The target is a bacterial toxin of the RelE/ParE family, from a type II toxin-antitoxin system: MQIKLSNNFEKNLYIIYEFISKDKLSAAQNFKKELLKTIKALSDFPLKYRKSYYFDDENIRDLIFKGYTIVYEVDFDKKEIFVFHIFNKNLPINIKKENENDSY

The starting design is a 73-residue helical minibinder: QSSEDVDKLVSLLEKQEKKLPKKDRKQVRKAIKKLKKNGSISRKEIYVLASLAMEQGGGDANEIYNAYKKIQQ

Here is the predicted structure of the unmutated complex.
């Protein structure tokens, strides 16, 4: 399946990347690398992650990654995965800090 | 679909616009204008609009998406 990233997702990822990089650049680089690897794997397992809490639609899913929620749609007819948002639900704008309850 | 369904979605987006930072309002205003003119917007456009609402609370995002689905019926 083809993976497409929205401009909104890319903008928010850039903001998160810059936030982490202020603390440590290598941590930001690893975060982005691991996140994009996890997203790429969706093409093999589109419904791996649970139905989105925010939408009443079986084809919209929430991927939780290091305290961030990545929201995506699976379109089986077009063979597309559309990744359209990344955020931390505890932030008014979209970025605050990593979720303190991440497993170590 | 009926003008009532379009009016409902327009109302939800106008409410969302007022809650958003100024930098995000132009995107919502463009979507409202397109919706009023054409009676619809694309599914990808609605996902972006709903994403902005998620930061304000998940209930608004679902309401926006459900109003969009009624237009598509």
């Amino acid at each position: 399946m083809q993976i497409k990233l929205s401009n909104n997702f890319e903008k928010n990822l850039y903001i998160i990347y810059e936030f982490i990089s202020k603390d440590k650049l290598s941590a930001a680089q690893n975060f982005k690398k691991e996140l994009l690897k996890t997203i790429k794997a969706l093409s093999d397992f589109p419904l791996k992650y649970r139905k989105s809490y925010y939408f009443d639609d079986e084809n919209i899913r929430d991927l939780i990654f290091k305290g961030y929620t990545i929201v995506y749609e699976v379109d089986f007819d077009k063979k597309e995965i559309f990744v359209f948002h990344i955020f931390n639900k505890n932030l008014p704008i979209n970025i605050k800090k990593e979720n303190e309850n991440d497993s170590y | 679909q009926s003008s009532e369904d379009v009016d409902k979605l327009v109302s939800l987006l106008e409410k969302q616009e007022k809650k958003l930072p100024k930098k995000d309002r132009k995107q919502v205003r463009k979507a409202i204008k397109k919706l009023k003119k054409n009676g619809s917007i694309s599914r990808k456009e609605i996902y972006v609009l709903a994403s902005l609402a998620m930061e304000q609370g998940g209930g608004d995002a679902n309401e926006i998406y459900n109003a969009y689905k009624k237009i598509q019926q």

The site spans the target's strands, which present Ile60, Glu73, Phe82, Phe84, His85 and Phe87, and a loop running from Tyr54 through Phe55 and Asp56 to Asp57. It is an aromatic surface interspersed with acidic groups. From the binder's third helix, Arg43 forms salt bridges with target Glu73 and Asp75, Tyr47 lies against target Phe82 and Phe84, and Met54 reaches both loop and strands. From its fourth helix, Asn62 and Tyr65 engage the loop. All structures and outcomes here are computed predictions, so real binding may differ.

## Variant 1: K44E and Y47F

With K44E and Y47F in the third helix, the design ranks higher than the start. Binder Lys44 only grazes target Phe82, whereas Glu44 rests against target Ser6 and Asn7 and hydrogen bonds to the Asn7 backbone. Binder Phe47 keeps the ring's packing with target Glu73, Phe82 and Phe84, giving up the hydroxyl's bond to Glu73. Nearby, binder Arg43 leaves both its acidic partners and settles on target Phe82, near Lys4. The new backbone bond may outweigh those losses, but neither replacement can be credited alone. Both enter the parent sequence, the best design so far.

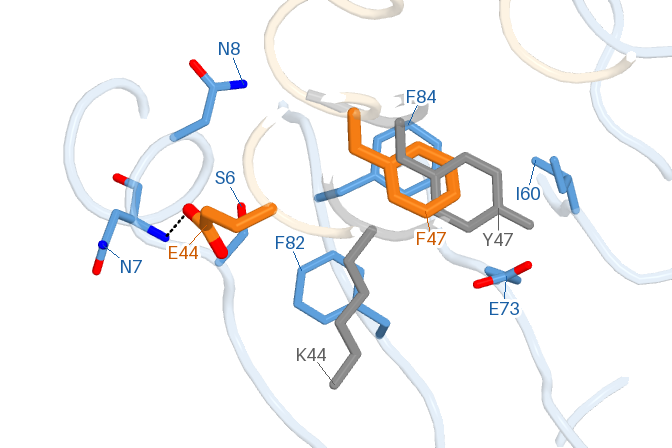
K44E and Y47F, with old side chains in gray, new ones in orange, and target residues including Ser6, Asn7, Glu73, Phe82 and Phe84 in blue. The close-ups each come from a single predicted structure, whose polar contacts are dashed; a bond that most other predictions lack is treated as absent in the text.

## Variant 2: N62L

N62L, in the fourth helix, is computed to be strongly unfavorable. Binder Asn62 lies against target Phe55 and Asp56, hydrogen bonding to both the backbone and side chain of the aspartate. Leucine is similar in size but has no amide, and it keeps only the Phe55 contact. The loop seems to need a polar partner here, and Asn62 stays.

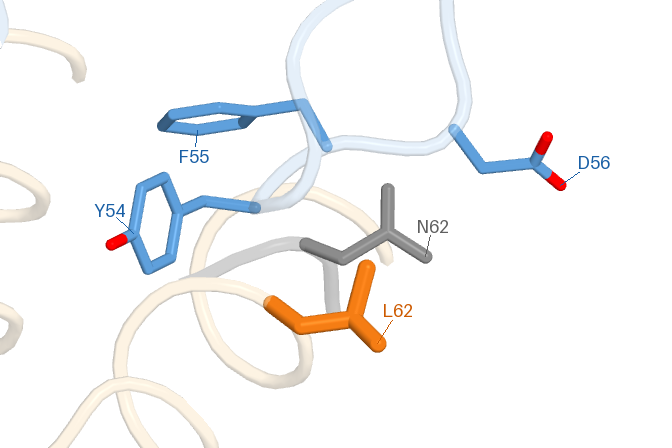
N62L beside target Tyr54, Phe55 and Asp56.

## Variant 3: S51Q and K69Y

The pair S51Q and K69Y ranks far lower and is dropped. In the parent sequence, Ser51 on the third helix touches target His85 and hydrogen bonds to Asn8, while Lys69 on the fourth forms a salt bridge with target Asp57. The variant cannot be placed reliably on the target, so its contacts are unknown. Crowding by glutamine and loss of the lysine's charge are both plausible causes.

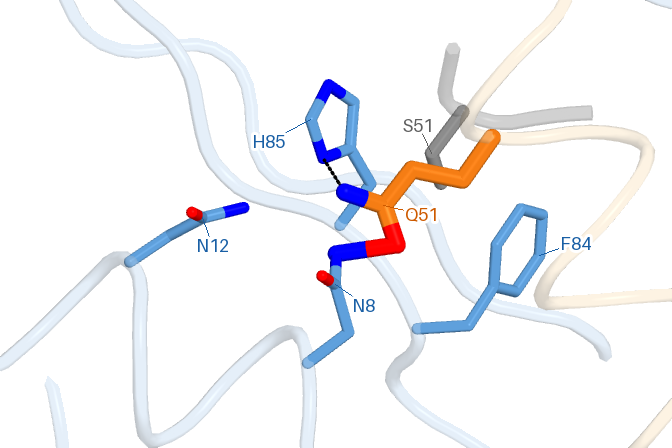
S51Q with target Asn8, Asn12, Phe84 and His85.

## Variant 4: G58D

G58D leaves the ranking about where it is. Gly58, in a binder loop, just brushes target Tyr54, and aspartate finds no lasting partner. The added charge apparently has little to act on, and the parent sequence keeps glycine.

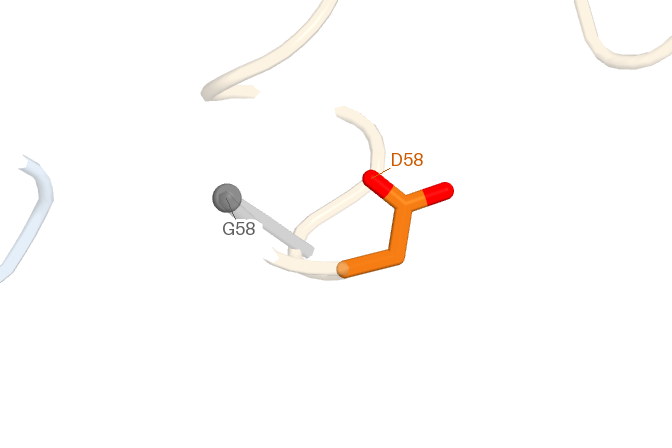
G58D, with the old binder laid onto the new pose and no target residue near enough to draw.

## Variant 5: M54I

The third-helix replacement M54I is computed to be favorable. Binder Met54 sits among target Tyr54, Phe55, Val71, His85 and Phe87. Isoleucine keeps the aromatic neighbors but no longer reaches Val71, and binder Ala50 eases away from target Phe55. These contacts do not explain the gain, though a stiffer, branched side chain may cost less to hold in place. Ile54 is carried forward.

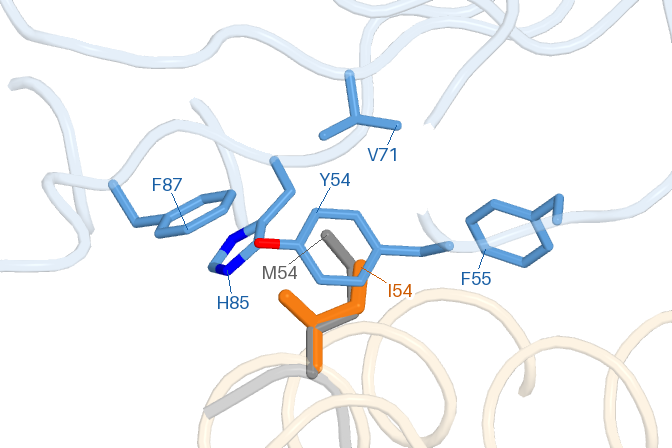
M54I among target Tyr54, Phe55, Val71, His85 and Phe87.

## Variant 6: K19R

With K19R, the design ranks about level with the parent sequence. Neither lysine nor arginine makes a persistent target contact from this position in the binder's first helix, and the charge is conserved, so a neutral result makes sense. The parent sequence is unchanged.

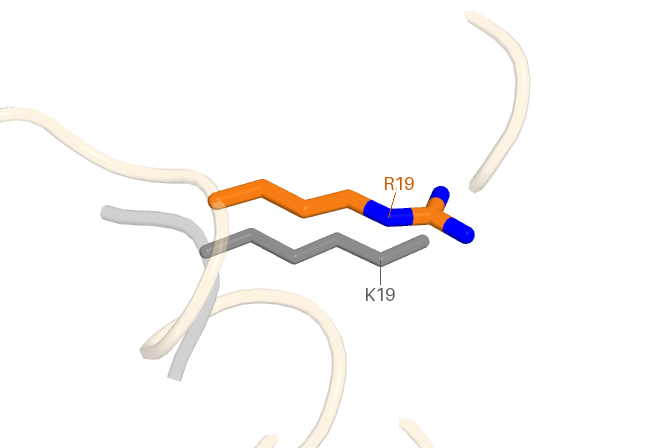
K19R, with no target residue close enough to show.

## Variant 7: I54R and Y65F

Combining I54R with Y65F is computed to be highly unfavorable, and no dependable arrangement of the complex emerges. Arginine brings a charge to where binder Ile54 nestles among the target's aromatic rings. Phenylalanine removes the hydroxyl through which binder Tyr65 bonds to target Asp57 and Glu73. Burying a charge looks the more costly, but this variant cannot separate the effects. Neither replacement is kept.

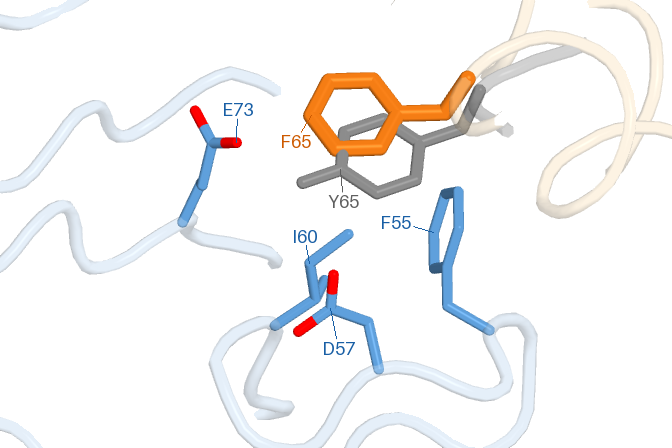
Y65F near target Phe55, Asp57, Ile60 and Glu73, with the variant laid onto the earlier design's pose.

## Variant 8: A50E and I54L

A50E and I54L, a turn apart on the third helix, together rank much lower. Binder Ala50 scarcely reaches target Phe55, while Glu50 presses against that ring. Binder Leu54 gains target Val71 but loses Phe87. Elsewhere, binder Arg43 and Ser51 gain polar contacts, while packing with target Ser6 and Asn8 disappears. A carboxylate on a hydrophobic face, leucine's different shape, or both may unsettle the helix. Ala50 and Ile54 remain.

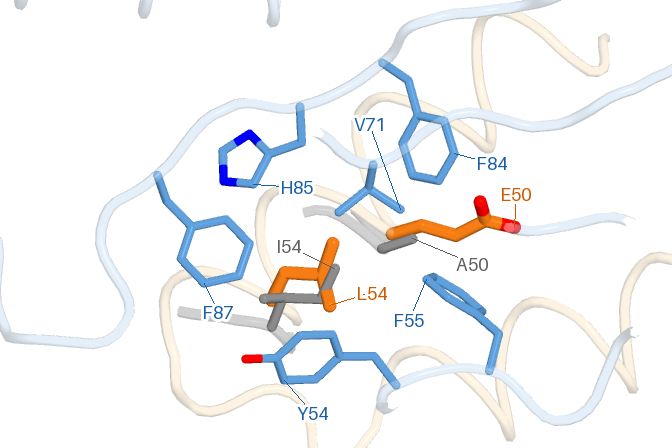
A50E and I54L with target Tyr54, Phe55, Val71, Phe84, His85 and Phe87.

## Variant 9: S51L and Y65K

The variant carrying S51L and Y65K ranks far lower and is set aside. Its placement is too uncertain to read contacts from. Leucine adds bulk beside target His85 and cannot reproduce the serine's bond to target Asn8. Lysine might suit the nearby acids, but it lacks the ring that binder Tyr65 lays against target Phe55 and Ile60. Either replacement could be responsible.

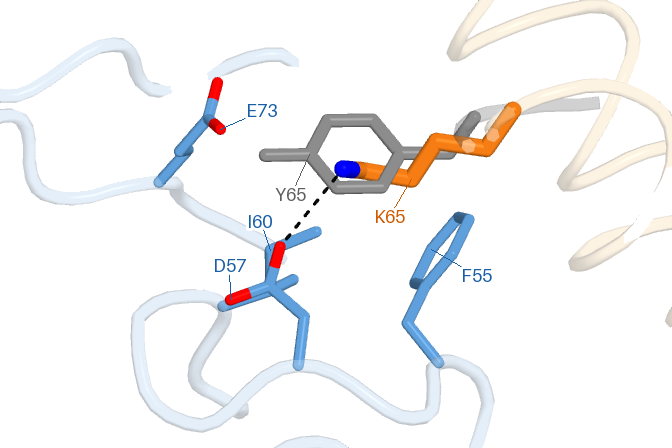
Y65K with target Phe55, Asp57, Ile60 and Glu73.

## Variant 10: R43K

R43K is computed to be roughly neutral. Binder Arg43 now pairs with target Glu80 and leans on Phe82, close to the like charge of target Lys4. Lysine instead forms salt bridges with target Glu73 and Asp75. Binder Glu44 and Phe47 pick up contacts, while Asn62 loses its bond to the side chain of target Asp56. The exchanges may simply balance, and the parent sequence stays as it is.

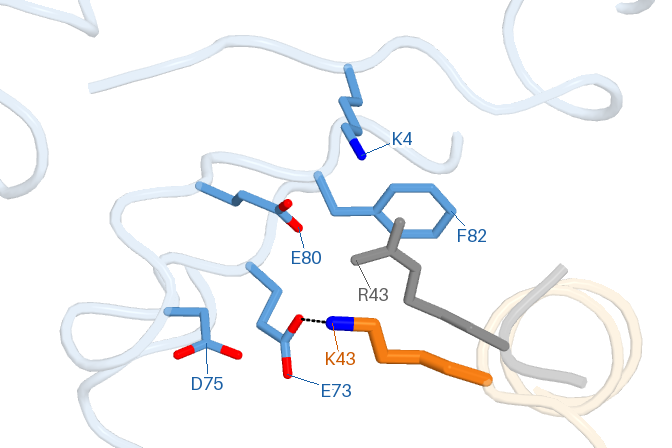
R43K amid target Lys4, Glu73, Asp75, Glu80 and Phe82.

## Variant 11: N62M

N62M ranks lower and is not adopted. Methionine preserves the binder's packing against target Phe55 and Asp56, and binder Ala50 regains its contact with Phe55, but the hydrogen bonds to Asp56 are gone. Covering the same surface appears insufficient without them.

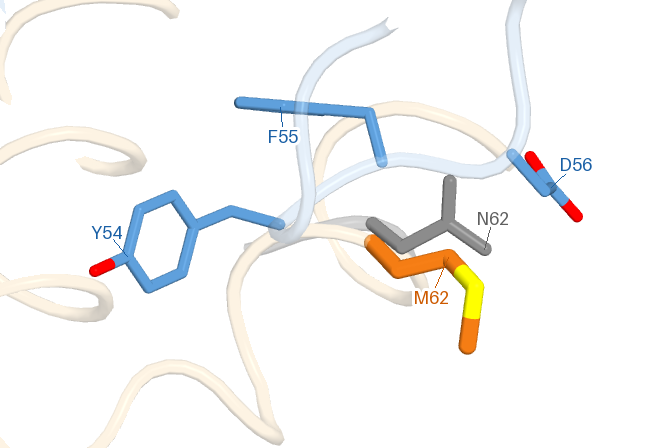
N62M next to target Tyr54, Phe55 and Asp56.

## Variant 12: N62V

At the same position, N62V is computed to be strongly unfavorable. Valine touches only target Phe55. Despite some gains elsewhere, binder Ser51 also loses its bond to target Asn8, and Ile54 its contact with target His85. Leucine, methionine and valine all forfeit the amide's hydrogen bonds, and methionine may suffer least because it still reaches target Asp56. Asn62 is retained.

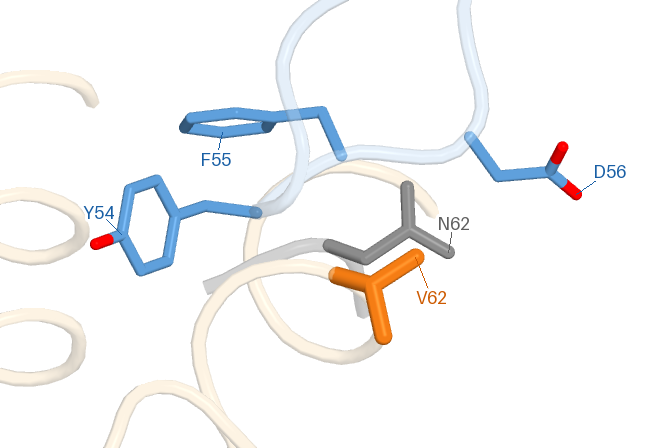
N62V alongside target Tyr54, Phe55 and Asp56.

## Variant 13: R43I and E55R

With R43I and E55R, both on the third helix, the design ranks far lower. Binder Ile43 cannot form a salt bridge and only skims target Glu73. Where binder Glu55 rests on target His85, Arg55 makes glancing contacts with His85, Asp102 and Tyr104. Binder Glu44 and Val48 also lose contacts along target Ser6 to Asn8. The helix seems to loosen along its length, with neither replacement singled out, and both are discarded.

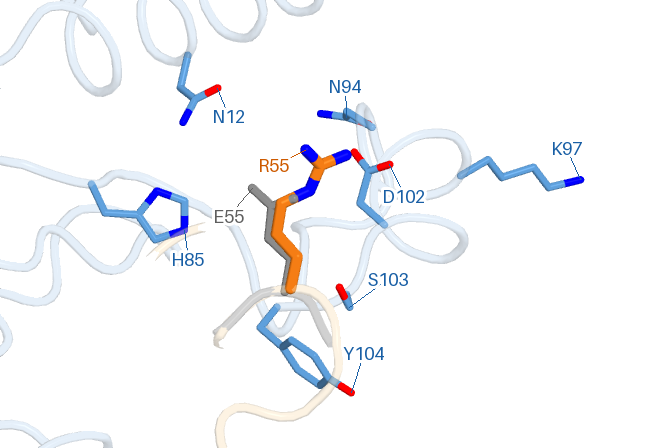
E55R with target residues including His85, Asp102 and Tyr104.

## Variant 14: F47E

F47E is computed to be very unfavorable. Binder Glu47 still touches target Phe82 and Phe84, but it puts a carboxylate close to target Glu73. Charge repulsion and the loss of ring-to-ring packing probably both contribute. The parent sequence keeps Phe47.

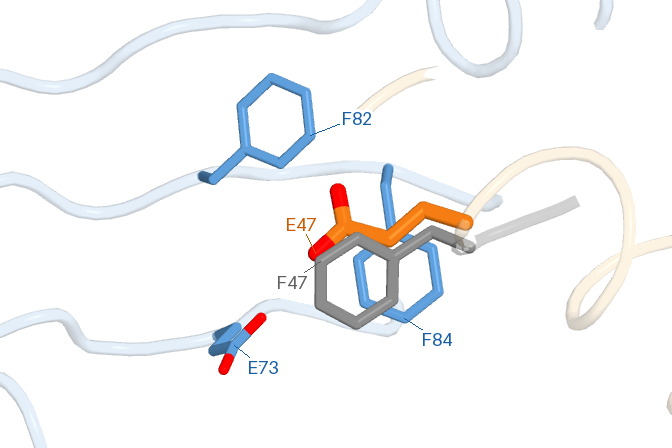
F47E beside target Glu73, Phe82 and Phe84.

## Variant 15: K19R, R43K and E55D

Together, K19R, R43K and E55D rank higher. Binder Arg19 has no stable target contact, Lys43 pairs with target Glu73, and Asp55 hydrogen bonds to target His85, which the longer glutamate only rests against. Binder Glu44 adds contacts with target Asn7 and Phe82, and Phe47 reaches target Ile60. In exchange, binder Val48 leaves target Asn8, and the side chains of target Asp56 and Asp57 lose their hydrogen bonds to binder Asn62 and Tyr65.

Since K19R and R43K are each neutral on this same parent sequence, E55D is the likely difference, although it may depend on its companions. All three are carried forward.

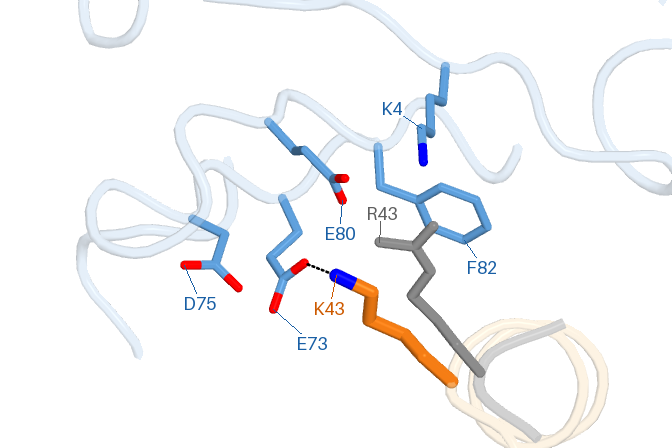
R43K with target Lys4, Glu73, Asp75, Glu80 and Phe82.

## Variant 16: S51I

S51I ranks much lower than the new parent sequence. Binder Ser51 here touches just target His85, while isoleucine contacts target Asn8, Phe84 and His85. More contact need not mean a better fit: a bulky group may prop the helix away from the strands. That reading also fits the glutamine and leucine variants, though each carries a second replacement. Serine stays.

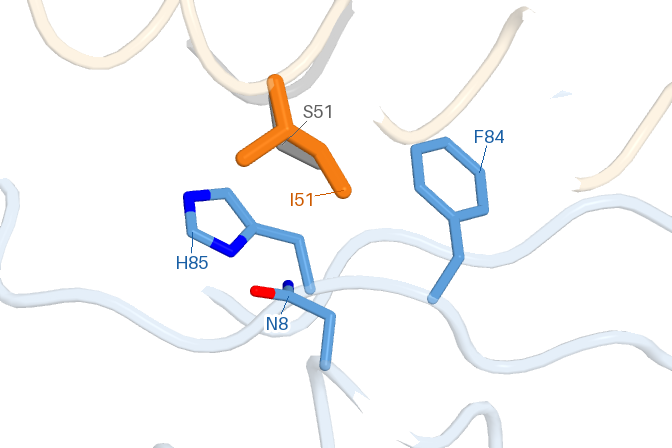
S51I among target Asn8, Phe84 and His85.

## Variant 17: Y65H

Y65H makes little difference to the ranking. Binder His65 keeps the packing against target Phe55 and Ile60, while losing the contact with target Asp57 and the hydrogen bond to Glu73. This suggests that the ring matters more than the hydroxyl. The parent sequence retains Tyr65.

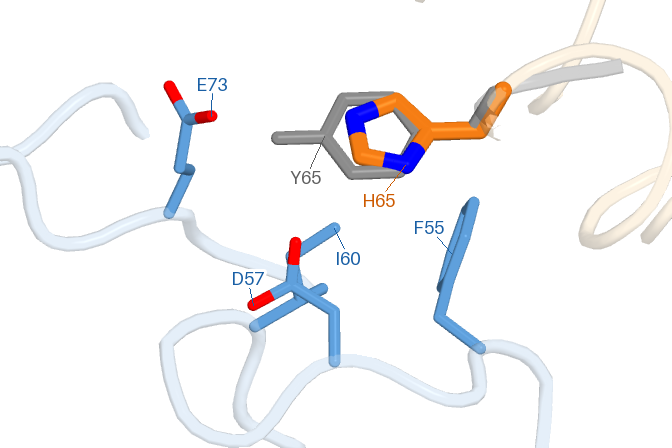
Y65H near target Phe55, Asp57, Ile60 and Glu73.

## What this target wants

The best design is variant 15, which ranks far higher than the start and carries K19R, R43K, K44E, Y47F, M54I and E55D: QSSEDVDKLVSLLEKQEKRLPKKDRKQVRKAIKKLKKNGSISKEEIFVLASLAIDQGGGDANEIYNAYKKIQQ

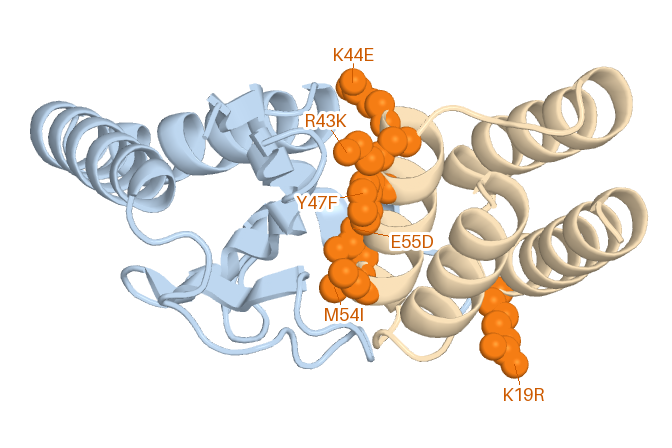
The whole final complex, with the target in pale blue, the binder in pale orange and side chains that differ from the start as orange spheres.

The predictions favor a binder whose third and fourth helices cover the target's aromatic surface with well-fitted, uncharged side chains. That means phenylalanine at binder position 47 against target Phe82 and Phe84, isoleucine at 54 among target Tyr54, Phe55, His85 and Phe87, and a ring, tyrosine or histidine, at 65 against target Phe55 and Ile60. Binder positions 50 and 51 appear best kept small, with the firmer evidence at 51.

Around this core, the predictions favor precisely placed polar groups. The clearest is binder Asn62, whose bond to the backbone of target Asp56 survives every improvement. Binder Glu44 facing target Asn7 and binder Asp55 facing target His85 belong to favorable combinations. Lysine or arginine at binder position 43 meets the acidic strand residues, and binder Lys69 pairs with target Asp57.

The binder replacements to avoid are nonpolar side chains at 62, an acid at 47 and bulk at 51. Charges at 50 or 54, lysine at 65, arginine at 55 and loss of the positive charge at 43 or 69 are also suspect, although each is computed to be unfavorable only alongside another replacement.